Biochemist: The target is a type II toxin-antitoxin system PemK/MazF family toxin from Alphaproteobacteria.

Target sequence: MTPTAGNKPIPQDGDVVWVDFDPVKGKEQAGPRPAVILSTAPMHEASRMAIICPVTSNLNPWPAKVFLPEGFSVKGAILVDQVRSVDRTMRGFRFIARIPDEILAEARFKLAALIGIDLFAIARGAGQN

Starting minibinder: MAKAFIKWLEGMTDKKLERYFSGEGSEEFFELQIKAVAETEEEYEKAKALYEKQKKRYKKLKQ

The predicted pose of the binder on its target:
Amino acid sequence: MTPTAGNKPIPQDGDVVWVDFDPVKGKEQAGPRPAVILSTAPMHEASRMAIICPVTSNLNPWPAKVFLPEGFSVKGAILVDQVRSVDRTMRGFRFIARIPDEILAEARFKLAALIGIDLFAIARGAGQN
Amino acid sequence: MAKAFIKWLEGMTDKKLERYFSGEGSEEFFELQIKAVAETEEEYEKAKALYEKQKKRYKKLKQ
Repeated sequence: MTPTAGNKPIPQDGDVVWVDFDPVKGKEQAGPRPAVILSTAPMHEASRMAIICPVTSNLNPWPAKVFLPEGFSVKGAILVDQVRSVDRTMRGFRFIARIPDEILAEARFKLAALIGIDLFAIARGAGQN
Repeated sequence: MAKAFIKWLEGMTDKKLERYFSGEGSEEFFELQIKAVAETEEEYEKAKALYEKQKKRYKKLKQ
């Protein structure tokens, strides 16, 4: 017999999983919904937490949405501006699918923009002297 | 990361153009995206030029 964490495949960035969100906070959406994992396996090996973005069926245009491909097993768009940290051992992730690498890359550069990463300013600061 | 962003811009289909450019605040968000990924002025200018190209495509699509 192996420990619970050692028995299950380590979740990977780009996995789409069912996550049961807290049912009552703010009367927002409760119950299971798809989410995309953004955190990487090294984080999951070192921590119970995962950084995820929920998937919405609301397809109204918004630059921070990453639309899932046509024909993908999960329909909708990734809401990058609703990124959150969850305890994956308490909620239980159930694997659904894995997004294409280009979709994961899009989610990442949109998240970087949302949280104020500014590589250009850093490069310019280095050039200031 | 800059390469992935540039590839994303180059690969915009008409549907992706509508989904991105019809959203409020898309120009402001683009500036944040380019700053987040560009490490050099060459990368910045290339991404900006591609953005303007795709924006023109979007405007023609709306006609």

Structural biologist: All structures and binding effects here are computed rather than measured, and could be mistaken.

Biochemist: Is the binder mutant L32R predicted to outperform the starting design, our initial reference?

Structural biologist: No, it is predicted to underperform badly. L32, in the binder's third helix, rests against target A113, and with arginine there is no reliable model of the complex. A charged side chain probably suits that nonpolar spot poorly.

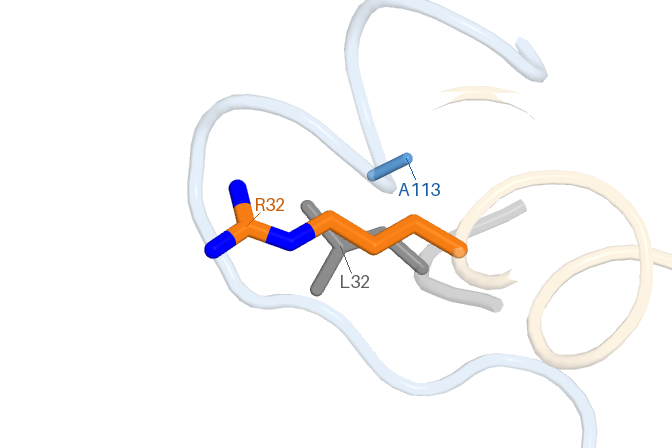
Close-up of L32R by target A113, with the old side chain gray, the new one orange and target residues blue. Dashes in these pictures mark polar contacts in a single prediction; some don't hold up in repeat predictions, and the text doesn't count them.

Biochemist: Is A36L expected to raise or lower affinity?

Structural biologist: It is expected to lower it sharply. Binder A36, a turn further along that helix, nestles against target A112 and A113. The leucine mutant cannot be placed with confidence, which suggests there is room only for something small.

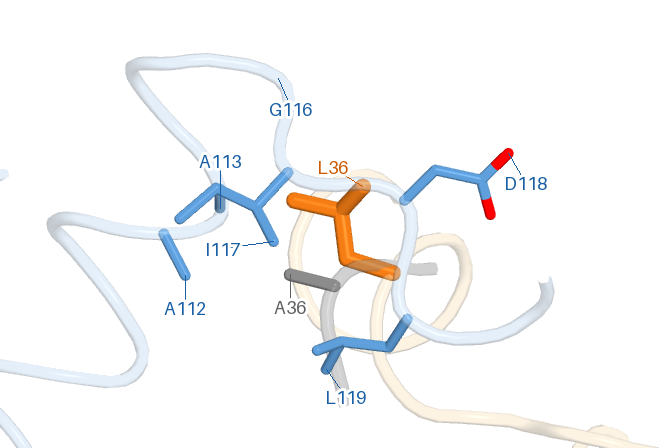
A36L with target A112, A113 and nearby residues.

Biochemist: What is the expected effect of G23A on binding?

Structural biologist: It is expected to enhance binding, so this mutant becomes the reference. In the binder loop before helix 3, glycine only grazes target P61 and P63, whereas alanine sits against both and W62. The added methyl plausibly fills a nonpolar gap, outweighing lost contacts of binder Y20 with target P63 and binder F29 with target A64.

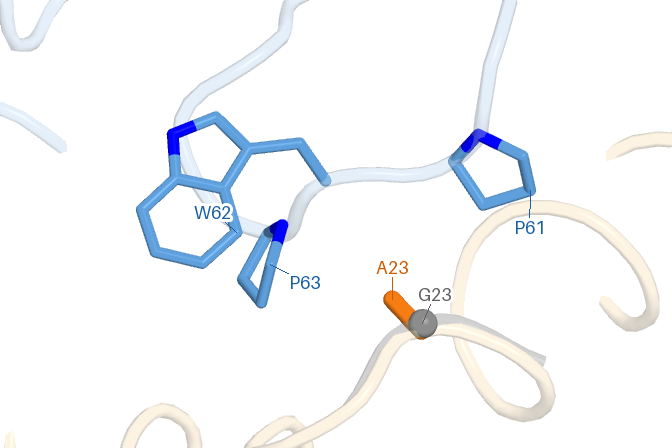
G23A with target P61, W62 and P63.

Biochemist: Is a mutant with A23I, V37Y and A38M predicted to bind more weakly or more strongly than the reference?

Structural biologist: Much more weakly, the predictions say. In the reference, binder A23 meets the target's P61 loop, V37 touches target F109, and A38 makes a backbone hydrogen bond to target F120. With all three enlarged, no trustworthy binding mode emerges. Crowding is plausible, but no single swap can be blamed.

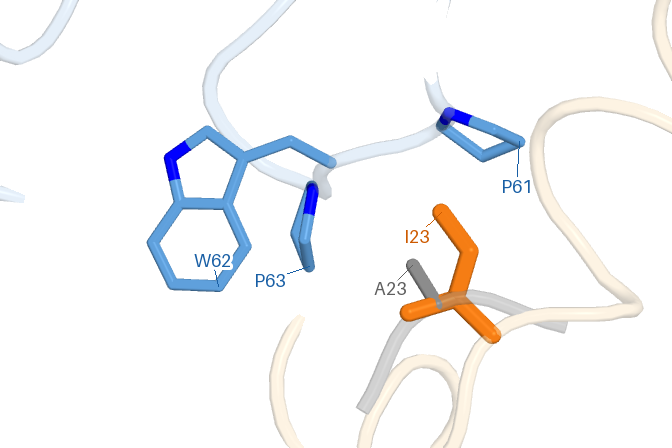
A23I with target P61, W62 and P63.

Biochemist: Does E24P outperform the reference in the predictions?

Structural biologist: No, they perform alike, and the reference stays. The binder's loop glutamate skims target W62 and P63. Proline skims these and P61, apparently adding no substantial contact.

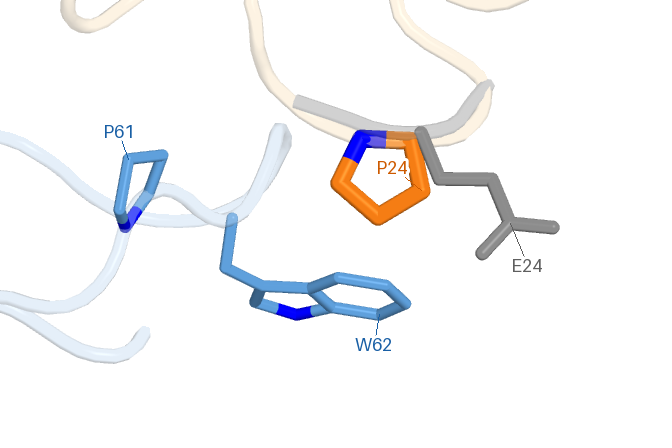
E24P with target P61 and W62.

Biochemist: Is K35M expected to enhance or reduce affinity?

Structural biologist: Neither is expected, so K35 stays. At this helix 3 position, both side chains lie against target D118, and the hydrogen bonds to target L119 and F120 persist because they use the backbone. Binder Q33 also picks up target F109. The lysine's charge seems dispensable.

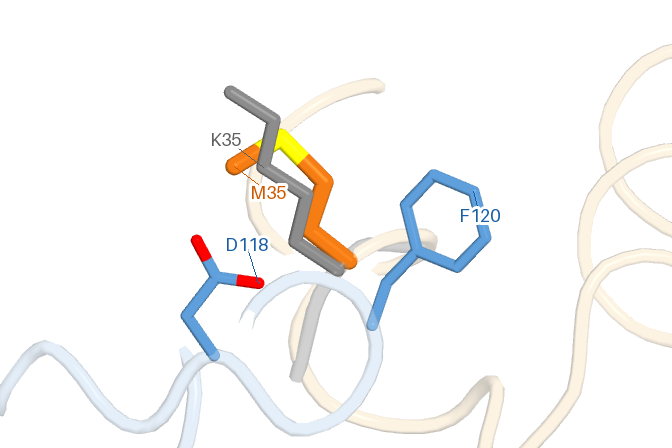
K35M with target D118 and F120.

Biochemist: What is A38I expected to do to binding?

Structural biologist: It is expected to enhance it, and we have a new reference. Either residue, in the binder loop after helix 3, hydrogen-bonds through its backbone to target F120, while neighbouring binder E39 now reaches target A123. The branched isoleucine may steady the loop, though its own contacts don't explain the gain.

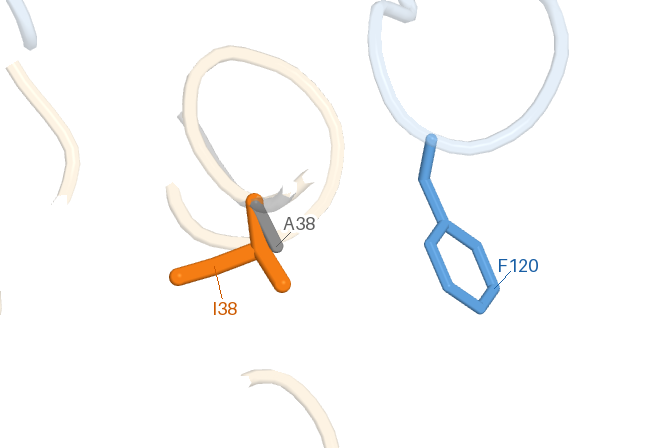
A38I with target F120.

Biochemist: Would E39T be expected to bind more weakly or more strongly?

Structural biologist: Probably neither, so the reference stands. Threonine keeps the glutamate's contacts with target L119 and A123, although binder E41 leaves target F120. This loop position appears not to need a negative charge.

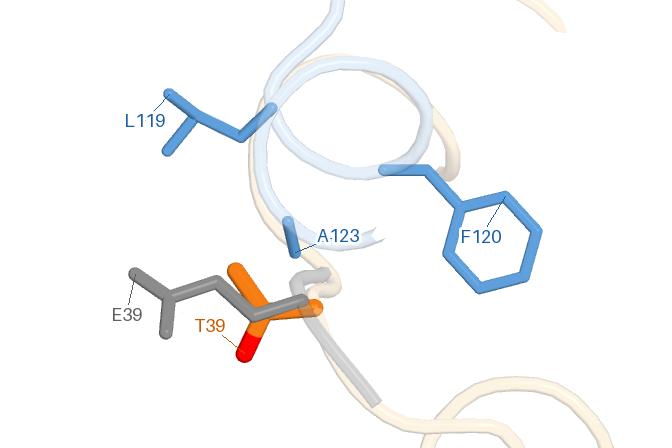
E39T with target L119, F120 and A123.

Biochemist: With I38 now in place, is E24P predicted to outperform the reference?

Structural biologist: No, it is predicted to underperform and is set aside. Proline settles against target W62, where glutamate only brushes W62 and P63. That doesn't account for the loss; the effect of this stiff residue may depend on the rest of the binder.

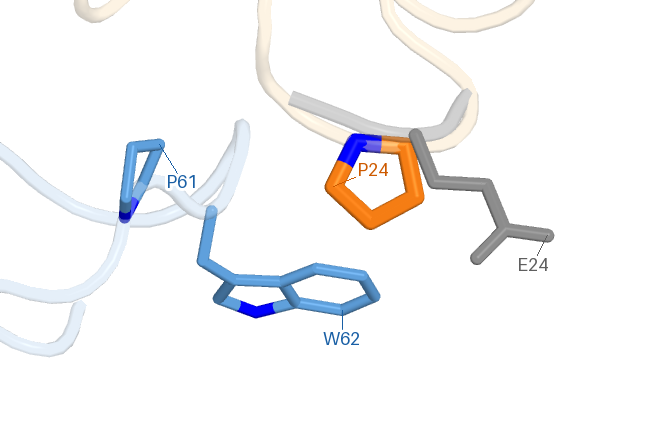
E24P beside target P61 and W62.

Biochemist: Is E39L expected to raise or lower affinity?

Structural biologist: It is expected to lower it. Leucine fails to hold target L119 and A123 as glutamate does. Binder I38 gains L119 but loses its backbone bond to F120, while binder V37 and E41 part from target F109 and F120, respectively. I infer that the loop shifts, so a greasier residue doesn't help even beside a nonpolar patch.

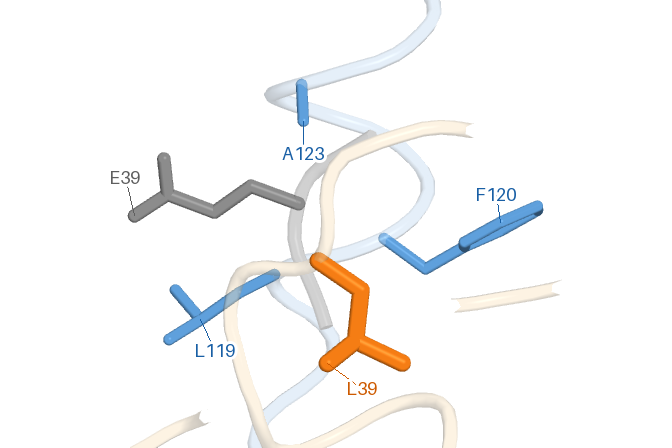
E39L with target L119, F120 and A123.

Biochemist: What is the expected effect of Y20E, I38A and Y44L together?

Structural biologist: Essentially none, and the reference is kept. In binder helix 2, Y20 scarcely reaches target K110; glutamate forms a salt bridge with it but comes near the like-charged target E106. A38 retains the backbone bond to target F120, but binder K35 loses its own, and L44 in helix 4 gives up the tyrosine's contact with F120. Binder W8 and Q33 gain target K110 and F109, respectively, so gains and losses may cancel.

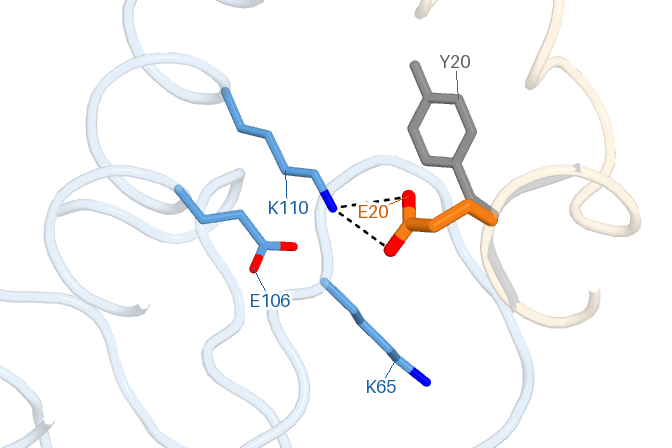
Y20E with target K65, E106 and K110.

Biochemist: Is a mutant with F5Y, R19K and F29H predicted to bind more weakly or more strongly?

Structural biologist: The prediction is far weaker binding, with no dependable model of the complex. In the reference, binder F5 in helix 1 meets target F109, R19 lies against target F67, and F29 in helix 3 spans target P63, K110, A113 and L114. A more polar ring in that largely nonpolar site could be costly, but the swaps aren't separated.

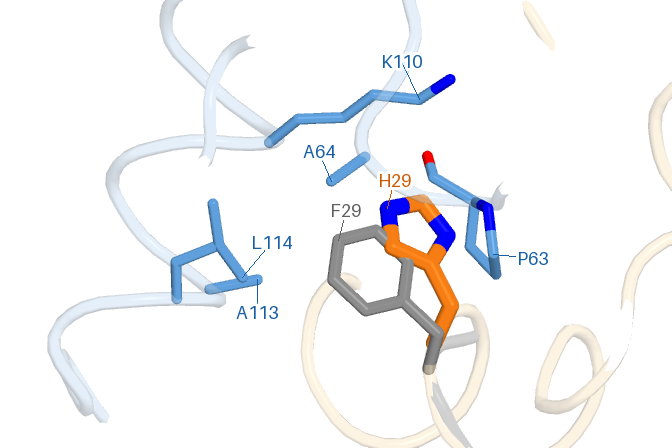
F29H, with the mutant overlaid on the earlier design's pose, beside target P63, A64, K110, A113 and L114.

Biochemist: Is the combination of E24P, Q33M and E39T predicted to outperform the reference?

Structural biologist: Yes, and all three carry forward into the new reference. Methionine at binder position 33, in helix 3, keeps the glutamine's contacts with target K110 and A113 and adds F109. P24 only skirts the target's P61 loop, T39 holds target L119 and A123, and binder Y20 regains target P63. A flexible nonpolar chain suits F109, and neither other swap helps alone in earlier backgrounds, but Q33M is never isolated, so the credit is shared.

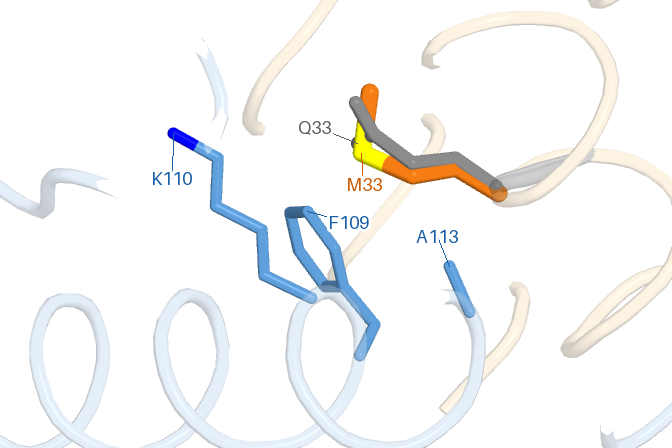
Q33M with target F109, K110 and A113.

Biochemist: Are Y20E, Y44L and Q54L together expected to enhance or reduce affinity?

Structural biologist: Neither is expected, so none is kept. Binder position 20 trades target P63 for the K110 salt bridge and proximity to E106. L44 lets go of target F120, binder W8 gains K110, and position 54 in helix 4 has no lasting target contact either way. The ring of Y44 seems dispensable here.

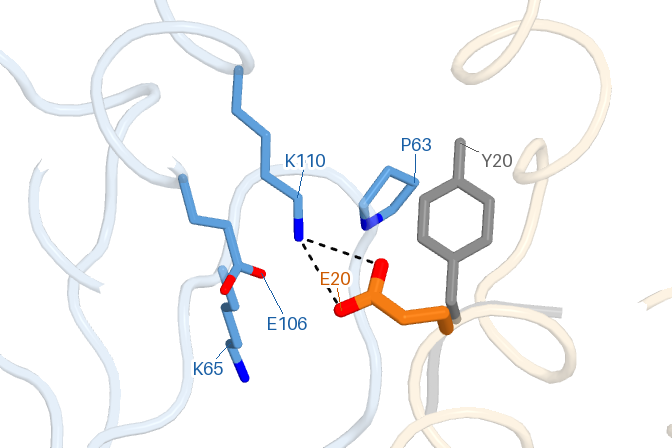
Y20E with target P63, K65, E106 and K110.

Biochemist: What is I38A alone expected to do to binding?

Structural biologist: It is expected to diminish it greatly. The backbone bond to target F120 survives, but binder L32 loses target A113, Y20 moves from target P63 to F67 and E106, and W8 gains target K110. The binder may sit differently without isoleucine, although the earlier triple mutant tolerates alanine here, so context seems to matter.

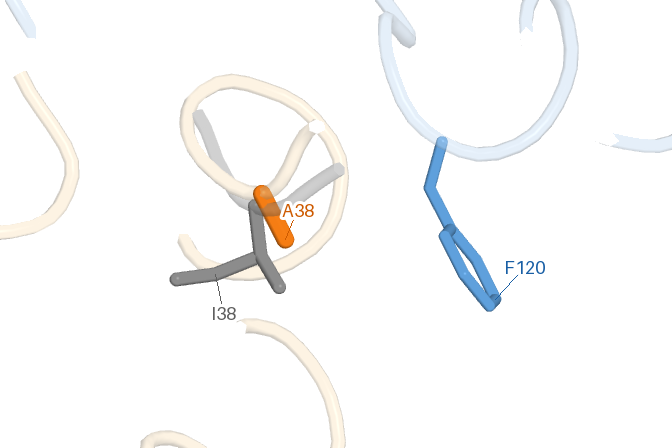
I38A with target F120.

Biochemist: Would Y20E by itself be expected to bind more weakly or more strongly?

Structural biologist: The two are predicted to be about equal, so tyrosine stays. Glutamate again gives up target P63 and pairs with K110 close to E106, while binder K35 gains a contact with target F120. Repulsion and the lost ring contact plausibly offset the salt bridge.

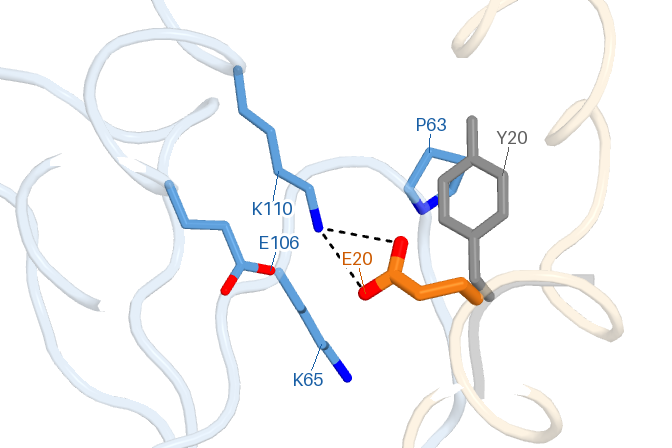
Y20E beside target P63, K65, E106 and K110.

Biochemist: Is a mutant with S26A, I38A and Y44L predicted to outperform the reference?

Structural biologist: No, it is predicted to fall far short. Binder position 26, in helix 3, loses its faint touch on target P63, while A38 and L44 both keep their contacts with target F120. Binder Y20 and W8 shift as they do with I38A alone, and that swap could be enough to explain the drop.

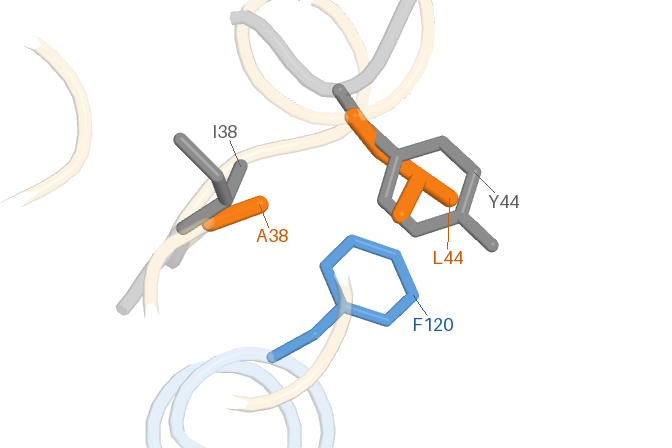
I38A and Y44L with target F120.

Biochemist: Which design comes out best overall?

Structural biologist: The one carrying G23A, E24P, Q33M, A38I and E39T. It is predicted to bind far better than the start, with a confidently modelled interface.

Its sequence: MAKAFIKWLEGMTDKKLERYFSAPGSEEFFELMIKAVITTEEEYEKAKALYEKQKKRYKKLKQ

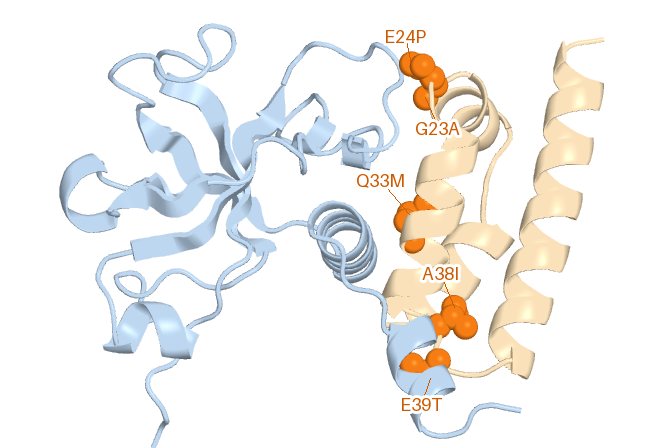
The whole final complex, with the target pale blue, the binder pale orange and side chains that differ from the start as orange spheres.

Biochemist: What does this target want from a binder?

Structural biologist: The predictions favor nonpolar cover over the target helix bearing F109, A113 and L114. Binder F5, W8, F29, L32, M33, A36 and V37 supply it, with leucine preferred to arginine at 32 and little alanine to leucine at 36. Against the target's P61 to P63 loop, they favor alanine over glycine at binder position 23.

At target L119 and F120, binder residues 35 and 38 provide backbone hydrogen bonds. Position 35 accepts lysine or methionine, 38 generally does better with isoleucine than alanine, and 39 takes threonine or glutamate. Binder K15 and E41 add salt bridges to target E70 and R124, though their worth is untested.

The predictions argue against charge at 32, bulk at 36 and leucine at 39, and against enlarging 23, 37 and 38 together or combining F5Y, R19K and F29H. A salt bridge from position 20 brings no predicted net gain, and proline at 24 is favored only alongside M33 and T39.